Interviewer: The target is a Calx-beta domain-containing protein from a marine sediment metagenome, and the sequence may be only one domain of it. The binder is a nanobody, with residues counted straight along each chain.

Target: MSQTSTEGREVRDVASVPMGLKVAKYTINGGKTRNGDNLFLSDTTVILDGPPLIAGDLILNVVTDCEEVFGDADSGDNTTLNIRFNDGSTQTDIVAATSIGGAPYSTVSRVLSIQDFATAGDWLKLTLPTRVEVVVGNDQNIDDGLMHVYVFYVSPKG

Starting nanobody: QVQLVESGGGLVQAGGSLRLSCAASGRFKTIFVMGWFRQAPGKEREFVAAIHRGGRKRYYADSVKGRFTISRDNAKNTVYLQMNSLKPEDTAVYYCAAAGNKTQSTSRENPTLYWGQGTQVTVSS

The two are predicted to dock like this:
């Protein structure tokens, strides 16, 4: 059964001139759908809706903005979320698998500068079409939370 | 209002140097990335260099790597582009760009992209 995010947002507030500096917005809405279904199921991977990232894109910064704290189906809040870039061959963490009971999921907060990707000090220049995705740990379904992920990048194709 | 103001453009002979400045003013909450783009006559705008908010990471297009250096003065919200060993193909209008939040009311607003008006750099042979 395929699964979609209830609310993905492309964020683009740009001047009318084509340009290579861009911001992509991806949204993790851990709440239930109108039908009461969870979108972030235990032991699954959810591809976030948002602007496509393509080969040649240079990732300059990532910001996470937890707007509503996350929760899962039990009171333990032990389920992990791993937010990552995935190009089908290589996965590069934005947030390593981390319990929703901890930062950055457990308080209304913003992490302003995520730029040390899988290899310390290296630039992340994409070599393949790349998705932003969330891996839900093998524990409980996510049933609450709201986070925005802003990816700042340069595209060679403006 | 947030404004980006470029300066330092001009005419220079091949092999020479110029230093561009871009000052960001107005009501900023946060600037996440600043950088330089350029557009030569009849060509698409292209990326030149960028620097992230902390100043440690710098990015360069292959065509300028080794010749241009981007730097930032966080106290002045100003980014610089030192252009050395200039070539006629570097002739272009150079634009400063930034991504950030323009308001102090909340940190939740979506980031906005800002562009300067451009400064002409002409490299004669």
């Amino acid at each position: 059964m395929s699964q979609t995010s209830t609310e993905g947002r492309e964020v683009r507030d740009v001047a009318s001139v084509p340009m290579g500096l861009k911001v992509a917005k991806y949204t993790i809405n851990g709440g239930k759908t109108r039908n009461g279904d969870n979108l972030f199921l235990s032991d699954t991977t959810v591809i976030l809706d948002g602007p496509p990232l393509i080969a040649g894109d240079l990732i300059l910064n990532v910001v996470t903005d937890c707007e509503e704290v996350f929760g899962d189906a039990d009171s333990g809040d032990n389920t992990t979320l791993n937010i990552r870039f995935n190009d089908g061959s290589t996965q590069t963490d934005i947030v390593a698998a981390t319990s929703i009971g901890g930062a950055p999921y457990s308080t209304v907060s913003r992490v302003l500068s995520i730029q040390d990707f899988a290899t310390a000090g290296d630039w992340l220049k994409l070599t393949l079409p790349t998705r932003v995705e969330v891996v839900v740990g093998n524990d409980q379904n996510i049933d609450d939370g709201l986070m925005h992920v802003y990816v700042f990048y340069v595209s060679p194709k403006g | 209002q947030v404004q980006l103001v470029e300066s330092g453009g001009g005419l220079v002979q091949a092999g020479g140097s110029l230093r561009l400045s871009c000052a960001a003013s107005g009501r900023f909450k946060t600037i996440f990335v600043m950088g330089w783009f350029r557009q030569a006559p009849g060509k698409e705008r292209e990326f030149v260099a960028a620097i992230h908010r902390g100043g440690r990471k710098r990015y360069y297009a292959d065509s300028v790597k080794g010749r241009f250096t981007i730097s930032r003065d966080n106290a002045k919200n100003t980014v610089y582009l030192q252009m050395n060993s200039l070539k006629p193909e570097d002739t272009a209008v150079y634009y400063c760009a930034a991504a950030g939040n323009k308001t102090q009311s909340t940190s939740r607003e979506n980031p906005t992209l800002y562009w300067g008006q451009g400064t002409q750099v002409t490299v004669s042979s």

How does the starting design sit?

Designer: It lies across strands and neighboring loops of the target, using all three CDRs and some framework. In CDR1, the binder's F32 packs on target V63, L112 and F152. In CDR2, K57 forms a salt bridge with target D116, and H52 hydrogen-bonds to S113 and Q115. In CDR3, R108 pairs with target D65 but also sits near R110, a like charge. N110 hydrogen-bonds to target K25 and Y150, while A99 packs on F152 and L113 on L21 and V23. Structures and outcomes here are all computed estimates drawn from predicted interfaces; nothing has been measured.

Interviewer: Take the binder's A99 in CDR3, which touches target F152. If it isn't too much trouble, could you tell me whether A99S is likely to hurt the interaction?

Designer: Yes, the prediction is that it hurts badly, so the starting design remains the working design. A99 rests against F152, and with S99 the model finds no placement it can trust. Serine's polar group offers little to a greasy ring, I'd infer, though that seems a thin reason for so large a loss.

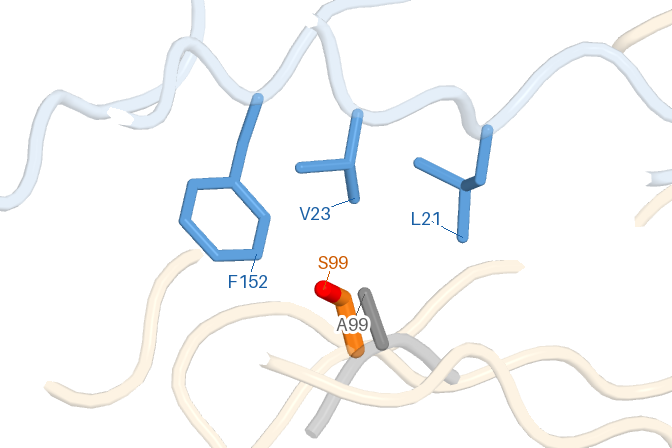
A99S in close-up, with the old side chain in gray, the new one in orange and target residues L21, V23 and F152 in blue. In every panel, a dashed line is a polar contact in that particular model; the discussion ignores those that don't recur across predictions.

Interviewer: Next is S107W, also in CDR3. Any binding benefit from it?

Designer: None; it's a serious predicted liability, and the working design stands. The backbone of S107 hydrogen-bonds to target R110. With W107, no dependable pose emerges, so that contact can't be counted on. Tryptophan's bulk may be hard to fit here, which is an inference from size alone.

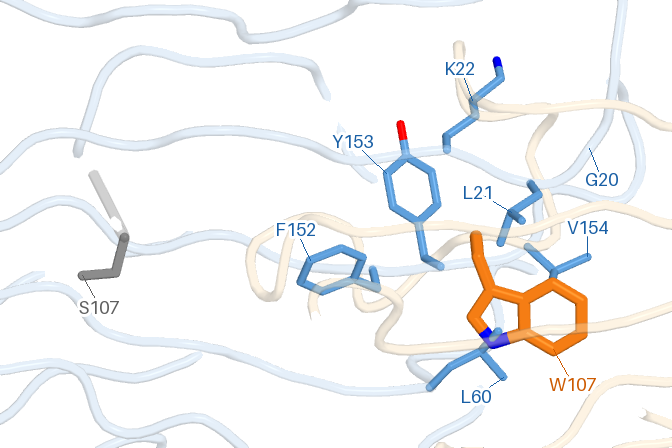
S107W laid onto the earlier design's pose, near target residues L21, L60, F152 and V154.

Interviewer: L113 packs on target L21 and V23. Can I order L113R without worrying about losing binding?

Designer: No, binding likely drops a long way, and the variant is set aside. The leucine gives the target's L21 and V23 an oily partner. Arginine brings a positive charge to that hydrophobic patch, a probable reason the model can no longer place the binder reliably.

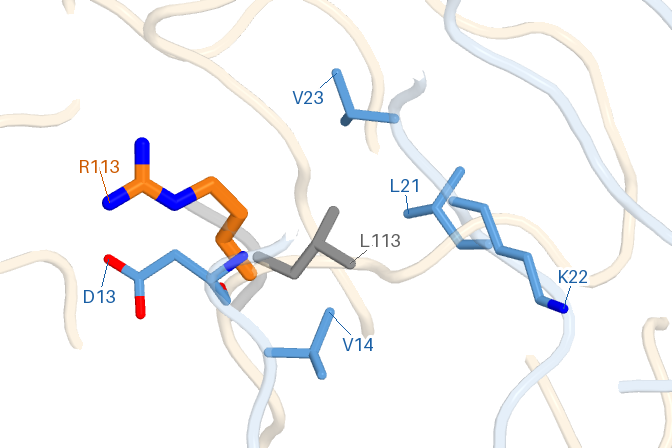
L113R laid onto the earlier design's pose, with target residues L21, K22 and V23 nearby.

Interviewer: Now R108H, at the residue paired with target D65. Would it compromise the hold on the target?

Designer: Unlikely; the hold is predicted to tighten, and R108H joins the working design. R108 has a salt bridge with D65, a hydrogen bond to the backbone of C66 and packing on E67. H108 keeps a hydrogen bond to D65 and packs on D65 and E67. The swap also takes a full positive charge away from target R110, which plausibly helps. Elsewhere, the binder's V33 and A97 now pack on target L21.

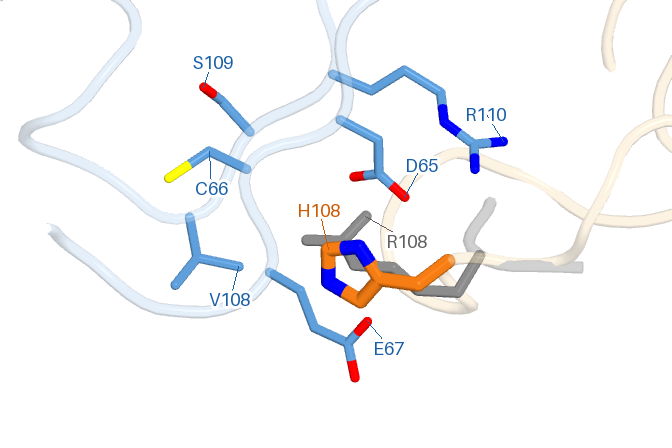
R108H in close-up, with target residues D65, E67 and R110.

Interviewer: Briefly: F32Y and binding?

Designer: Improves it, by prediction, so the working design now carries Y32 as well as H108. F32 already packs on target V63, L112 and F152, and its backbone hydrogen-bonds to N61. Y32 keeps all of that, packs on R110 and adds a hydrogen bond to it. Tyrosine keeps the aromatic ring and gains a polar group, which likely suits a spot that is greasy with a charged neighbor.

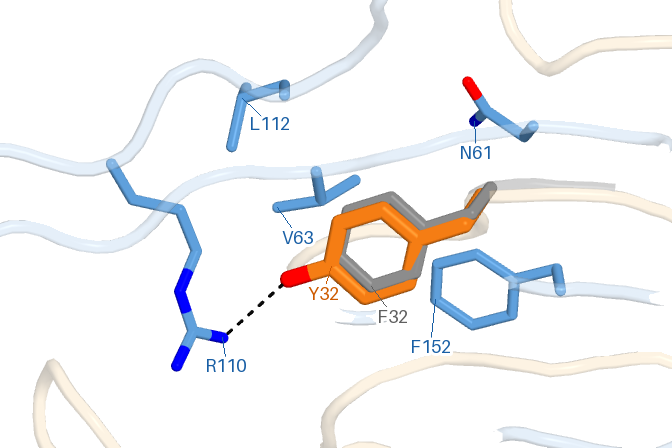
F32Y in close-up, among target residues N61, V63, R110, L112 and F152.

Interviewer: Back to A99, with a much larger side chain this time. Could you tell me whether A99Y is likely to hurt the interaction?

Designer: Yes, the predicted harm is large, and the working design keeps A99. The alanine's one contact is with target F152, and the variant has no trustworthy pose. Tyrosine may simply be too big for the space as the loops are arranged, but the contacts can't confirm that.

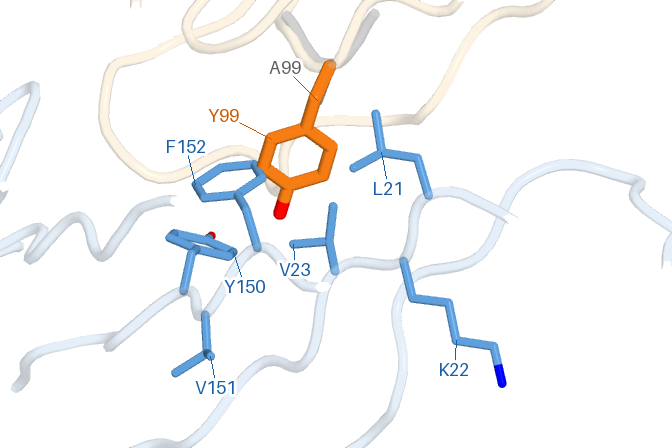
A99Y laid onto the earlier design's pose, near target residues L21, K22, V23 and F152.

Interviewer: The next variant combines A99Y with three CDR2 substitutions: H52R, R53P and R56S. Any binding benefit from the set?

Designer: Yes, a predicted benefit, and all four enter the working design. In the previous working design, H52 makes only slight contact with the target. R52 forms a salt bridge with target D116, hydrogen-bonds to the backbone of L60 and packs on N61. P53 gives up R53's packing on L112 and S113, and S56 has no lasting contact. Y99 now packs on target L21, K22, V23 and F152. A99Y fails alone and works in this company, so the CDR2 changes seem to make it tolerable, but which of them matters isn't isolated.

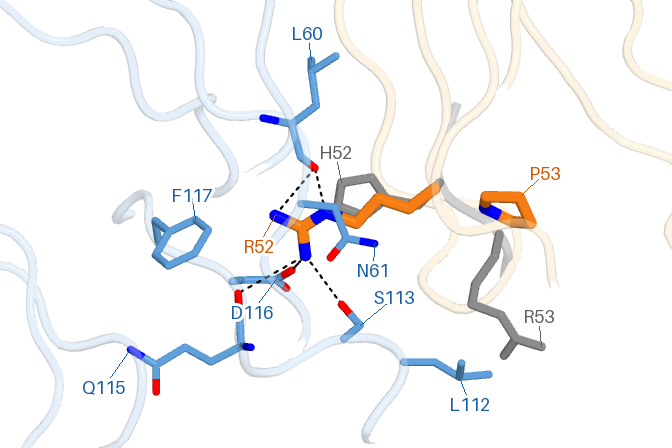
H52R and R53P in close-up, with target residues L60, N61, L112, S113 and D116.

Interviewer: Can I order Y32D without worrying about losing binding?

Designer: No, binding is expected to drop, so Y32 stays. D32 still hydrogen-bonds to target N61 and packs on F152, but it loses Y32's packing on V63, R110 and L112 and the hydrogen bond to R110. A small charged side chain probably can't replace the ring's broad greasy surface.

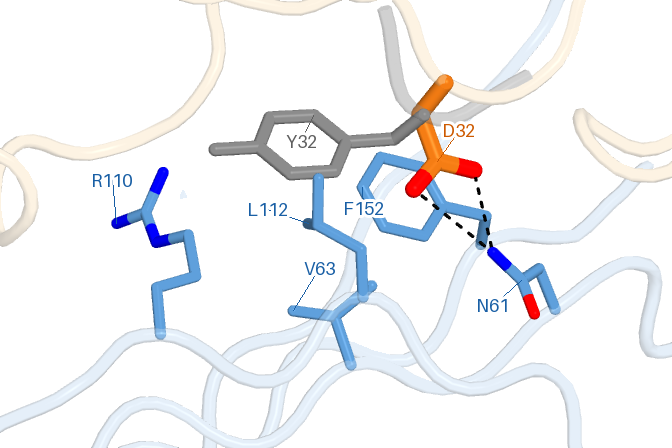
Y32D in close-up, among target residues N61, V63, R110, L112 and F152.

Interviewer: N110 reaches target K25 and Y150. Would N110S compromise the hold?

Designer: Unlikely; the predicted hold stays about the same, and the working design is unchanged. S110 keeps the hydrogen bond to Y150 and loses the one to K25. The K25 bond therefore seems to add little.

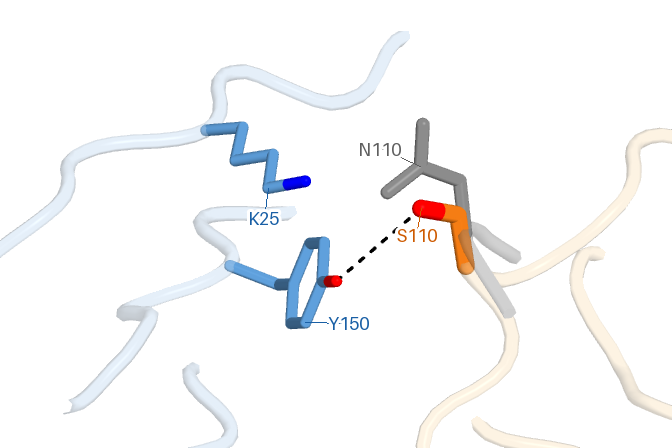
N110S in close-up, with target residues K25 and Y150.

Interviewer: Briefly: R52L and binding?

Designer: No real effect predicted, and R52 is kept. L52 still packs on target N61 and D116, but without the arginine's salt bridge to D116 or its hydrogen bond to the backbone of L60. Packing may make up for the lost polar contacts.

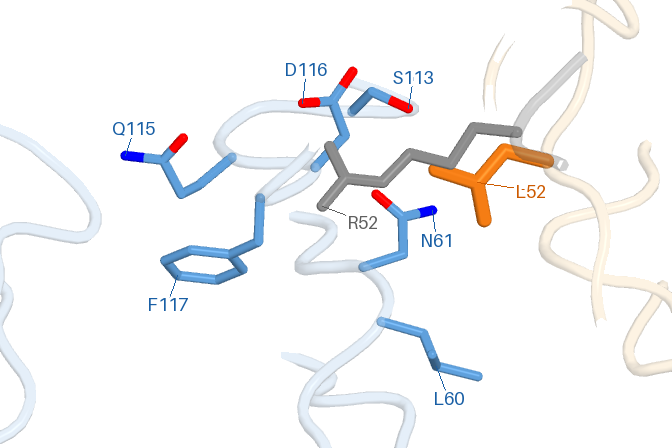
R52L in close-up, with target residues L60, N61, S113 and D116.

Interviewer: Here is another group of four: Y32R, K57E, Y99M and N110T. Is it likely to hurt the interaction?

Designer: Yes, severely, according to the prediction, and none of the four is adopted. The model loses any reliable pose. R32 would bring a positive charge toward target R110, and E57 a negative one toward D116 and D122. Those like charges are a plausible cause, but the group can't say which substitution does the damage.

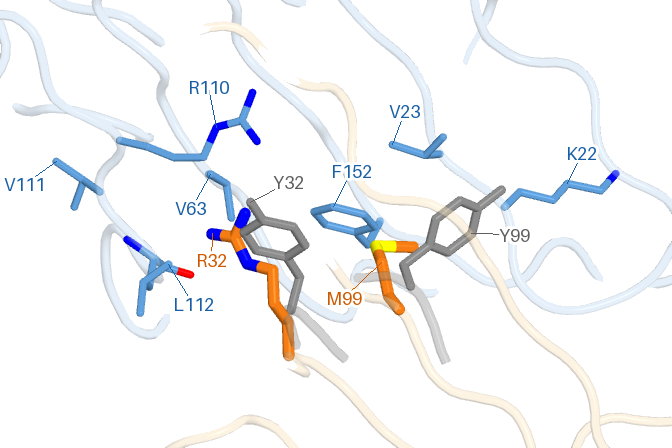
Y32R and Y99M laid onto the earlier design's pose, near target residues V63, R110, L112 and F152.

Interviewer: And R52G, A97M, Y99N and N110D together: any binding benefit?

Designer: None; a large predicted loss, so the working design holds. D110 does gain a salt bridge with target K25. But N99 keeps only F152 of Y99's four partners, G52 drops R52's contacts, and M97 adds almost nothing. The whole pose shifts, and Y32 loses its hydrogen bonds to N61 and R110. Lost side-chain surface probably contributes, with the blame shared in unknown proportion.

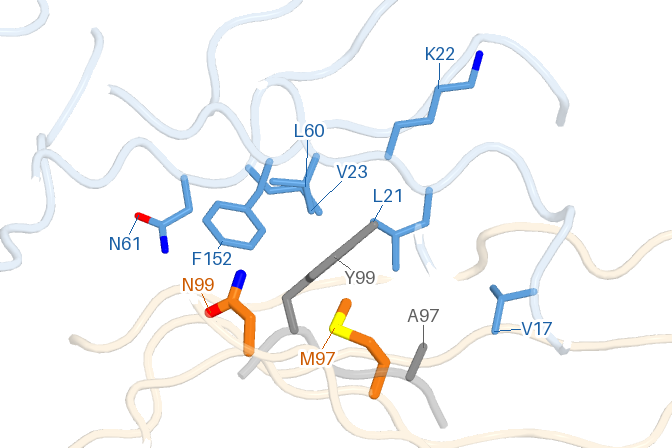
Y99N and A97M in close-up, with target residues L21, K22, V23 and F152.

Interviewer: Can I order Y99M on its own without worrying?

Designer: No, binding likely drops, and Y99 stays. The contacts don't explain it well: M99 packs on the same target residues, L21, K22, V23 and F152. K57 loses its hydrogen bond to the backbone of D122, but so do the N110S and R52L variants, at no predicted cost. Perhaps the flat aromatic ring fills this patch better.

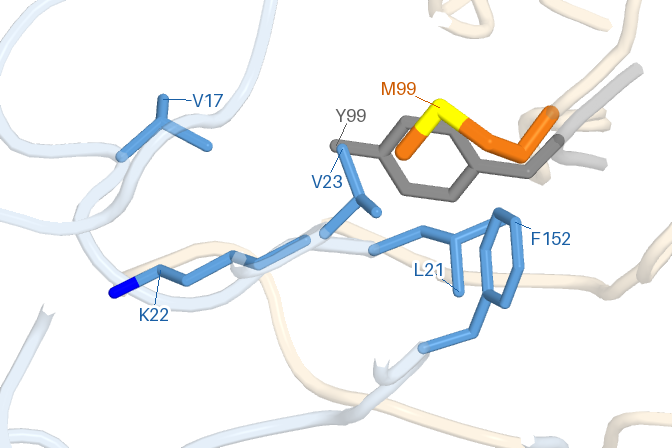
Y99M in close-up, with target residues L21, K22, V23 and F152.

Interviewer: Would S107K compromise the binder's hold on the target?

Designer: Unlikely; the hold is predicted to stay about the same, and S107 remains. Neither side chain does much: S107 only grazes target R110, and K107 lightly touches D65, V108, S109 and R110. Lysine is long but flexible, so it can probably lie where tryptophan can't.

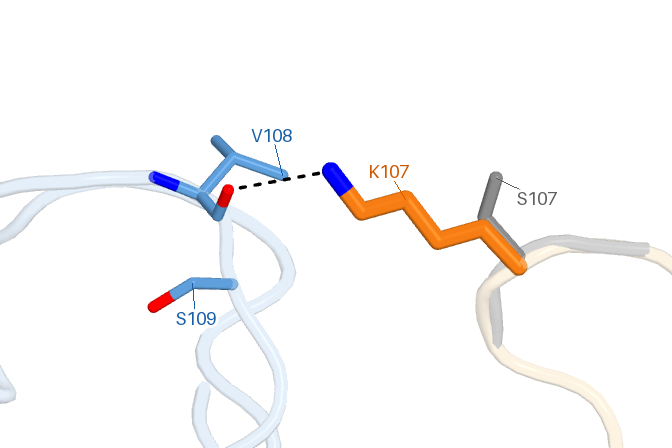
S107K in close-up, beside target residues V108 and S109.

Interviewer: Briefly: K57R, Y99G, N101S and S107G together, and binding?

Designer: Impairs it, by prediction, so the working design is kept. R57 does well enough, packing on target D116 and hydrogen-bonding to the backbone of G121. But G99 has almost no contact where Y99 packs on four residues, and S101 loses N101's hydrogen bond to R110. Losing the tyrosine's surface is a likely factor, though the substitutions aren't separated.

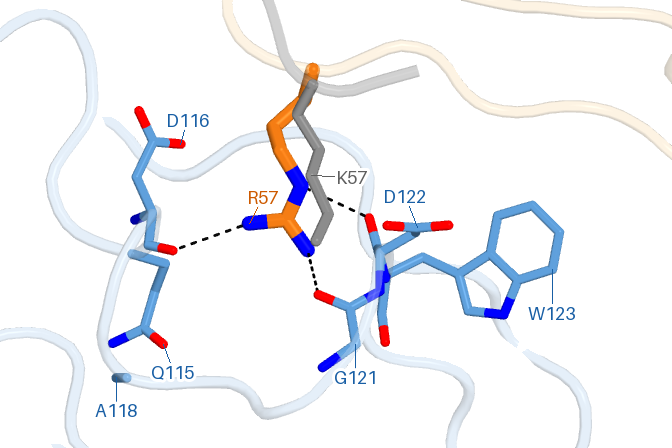
K57R in close-up, with target residues D116, G121, D122 and W123.

Interviewer: So which design comes out best?

Designer: The one carrying R108H, F32Y, H52R, R53P, R56S and A99Y, predicted to be far better than the start.

Best design: QVQLVESGGGLVQAGGSLRLSCAASGRFKTIYVMGWFRQAPGKEREFVAAIRPGGSKRYYADSVKGRFTISRDNAKNTVYLQMNSLKPEDTAVYYCAAYGNKTQSTSHENPTLYWGQGTQVTVSS

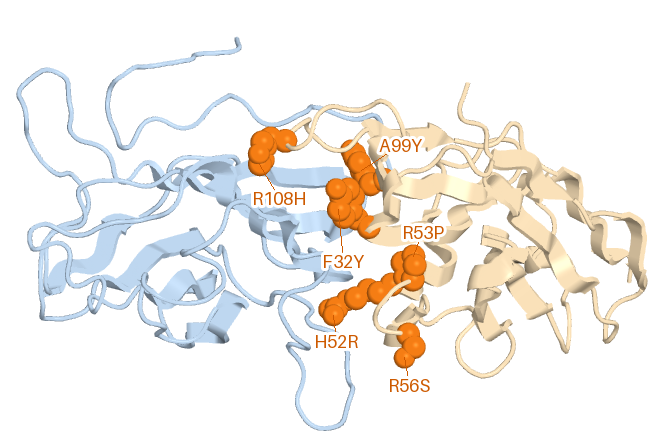
The whole complex, with the target in pale blue, the binder in pale orange and the side chains that differ from the start as orange spheres.

Interviewer: What does this target want from a binder?

Designer: The predictions favor an aromatic side chain at position 32, ideally tyrosine, to cover target V63, L112 and F152 and reach R110. Aspartate is predicted to be worse there, and arginine appears only in a failed group. At 99 they favor tyrosine against L21, V23 and F152, but only alongside the CDR2 changes; methionine is weaker, and serine fails in the original setting. At 113, keep a greasy residue and avoid arginine. At 108, histidine is favored over arginine, holding D65 with less positive charge near R110.

Other positions are more forgiving. At 110, asparagine or serine serves, both keeping Y150. At 52, arginine and leucine look equivalent. At 107, serine or lysine is tolerated, while tryptophan is best avoided. At 57, a positive charge makes sense beside D116 and D122, but that rests on grouped changes. Overall, the predictions favor aromatic and greasy surface at the center, with polar groups placed to meet R110 and D65.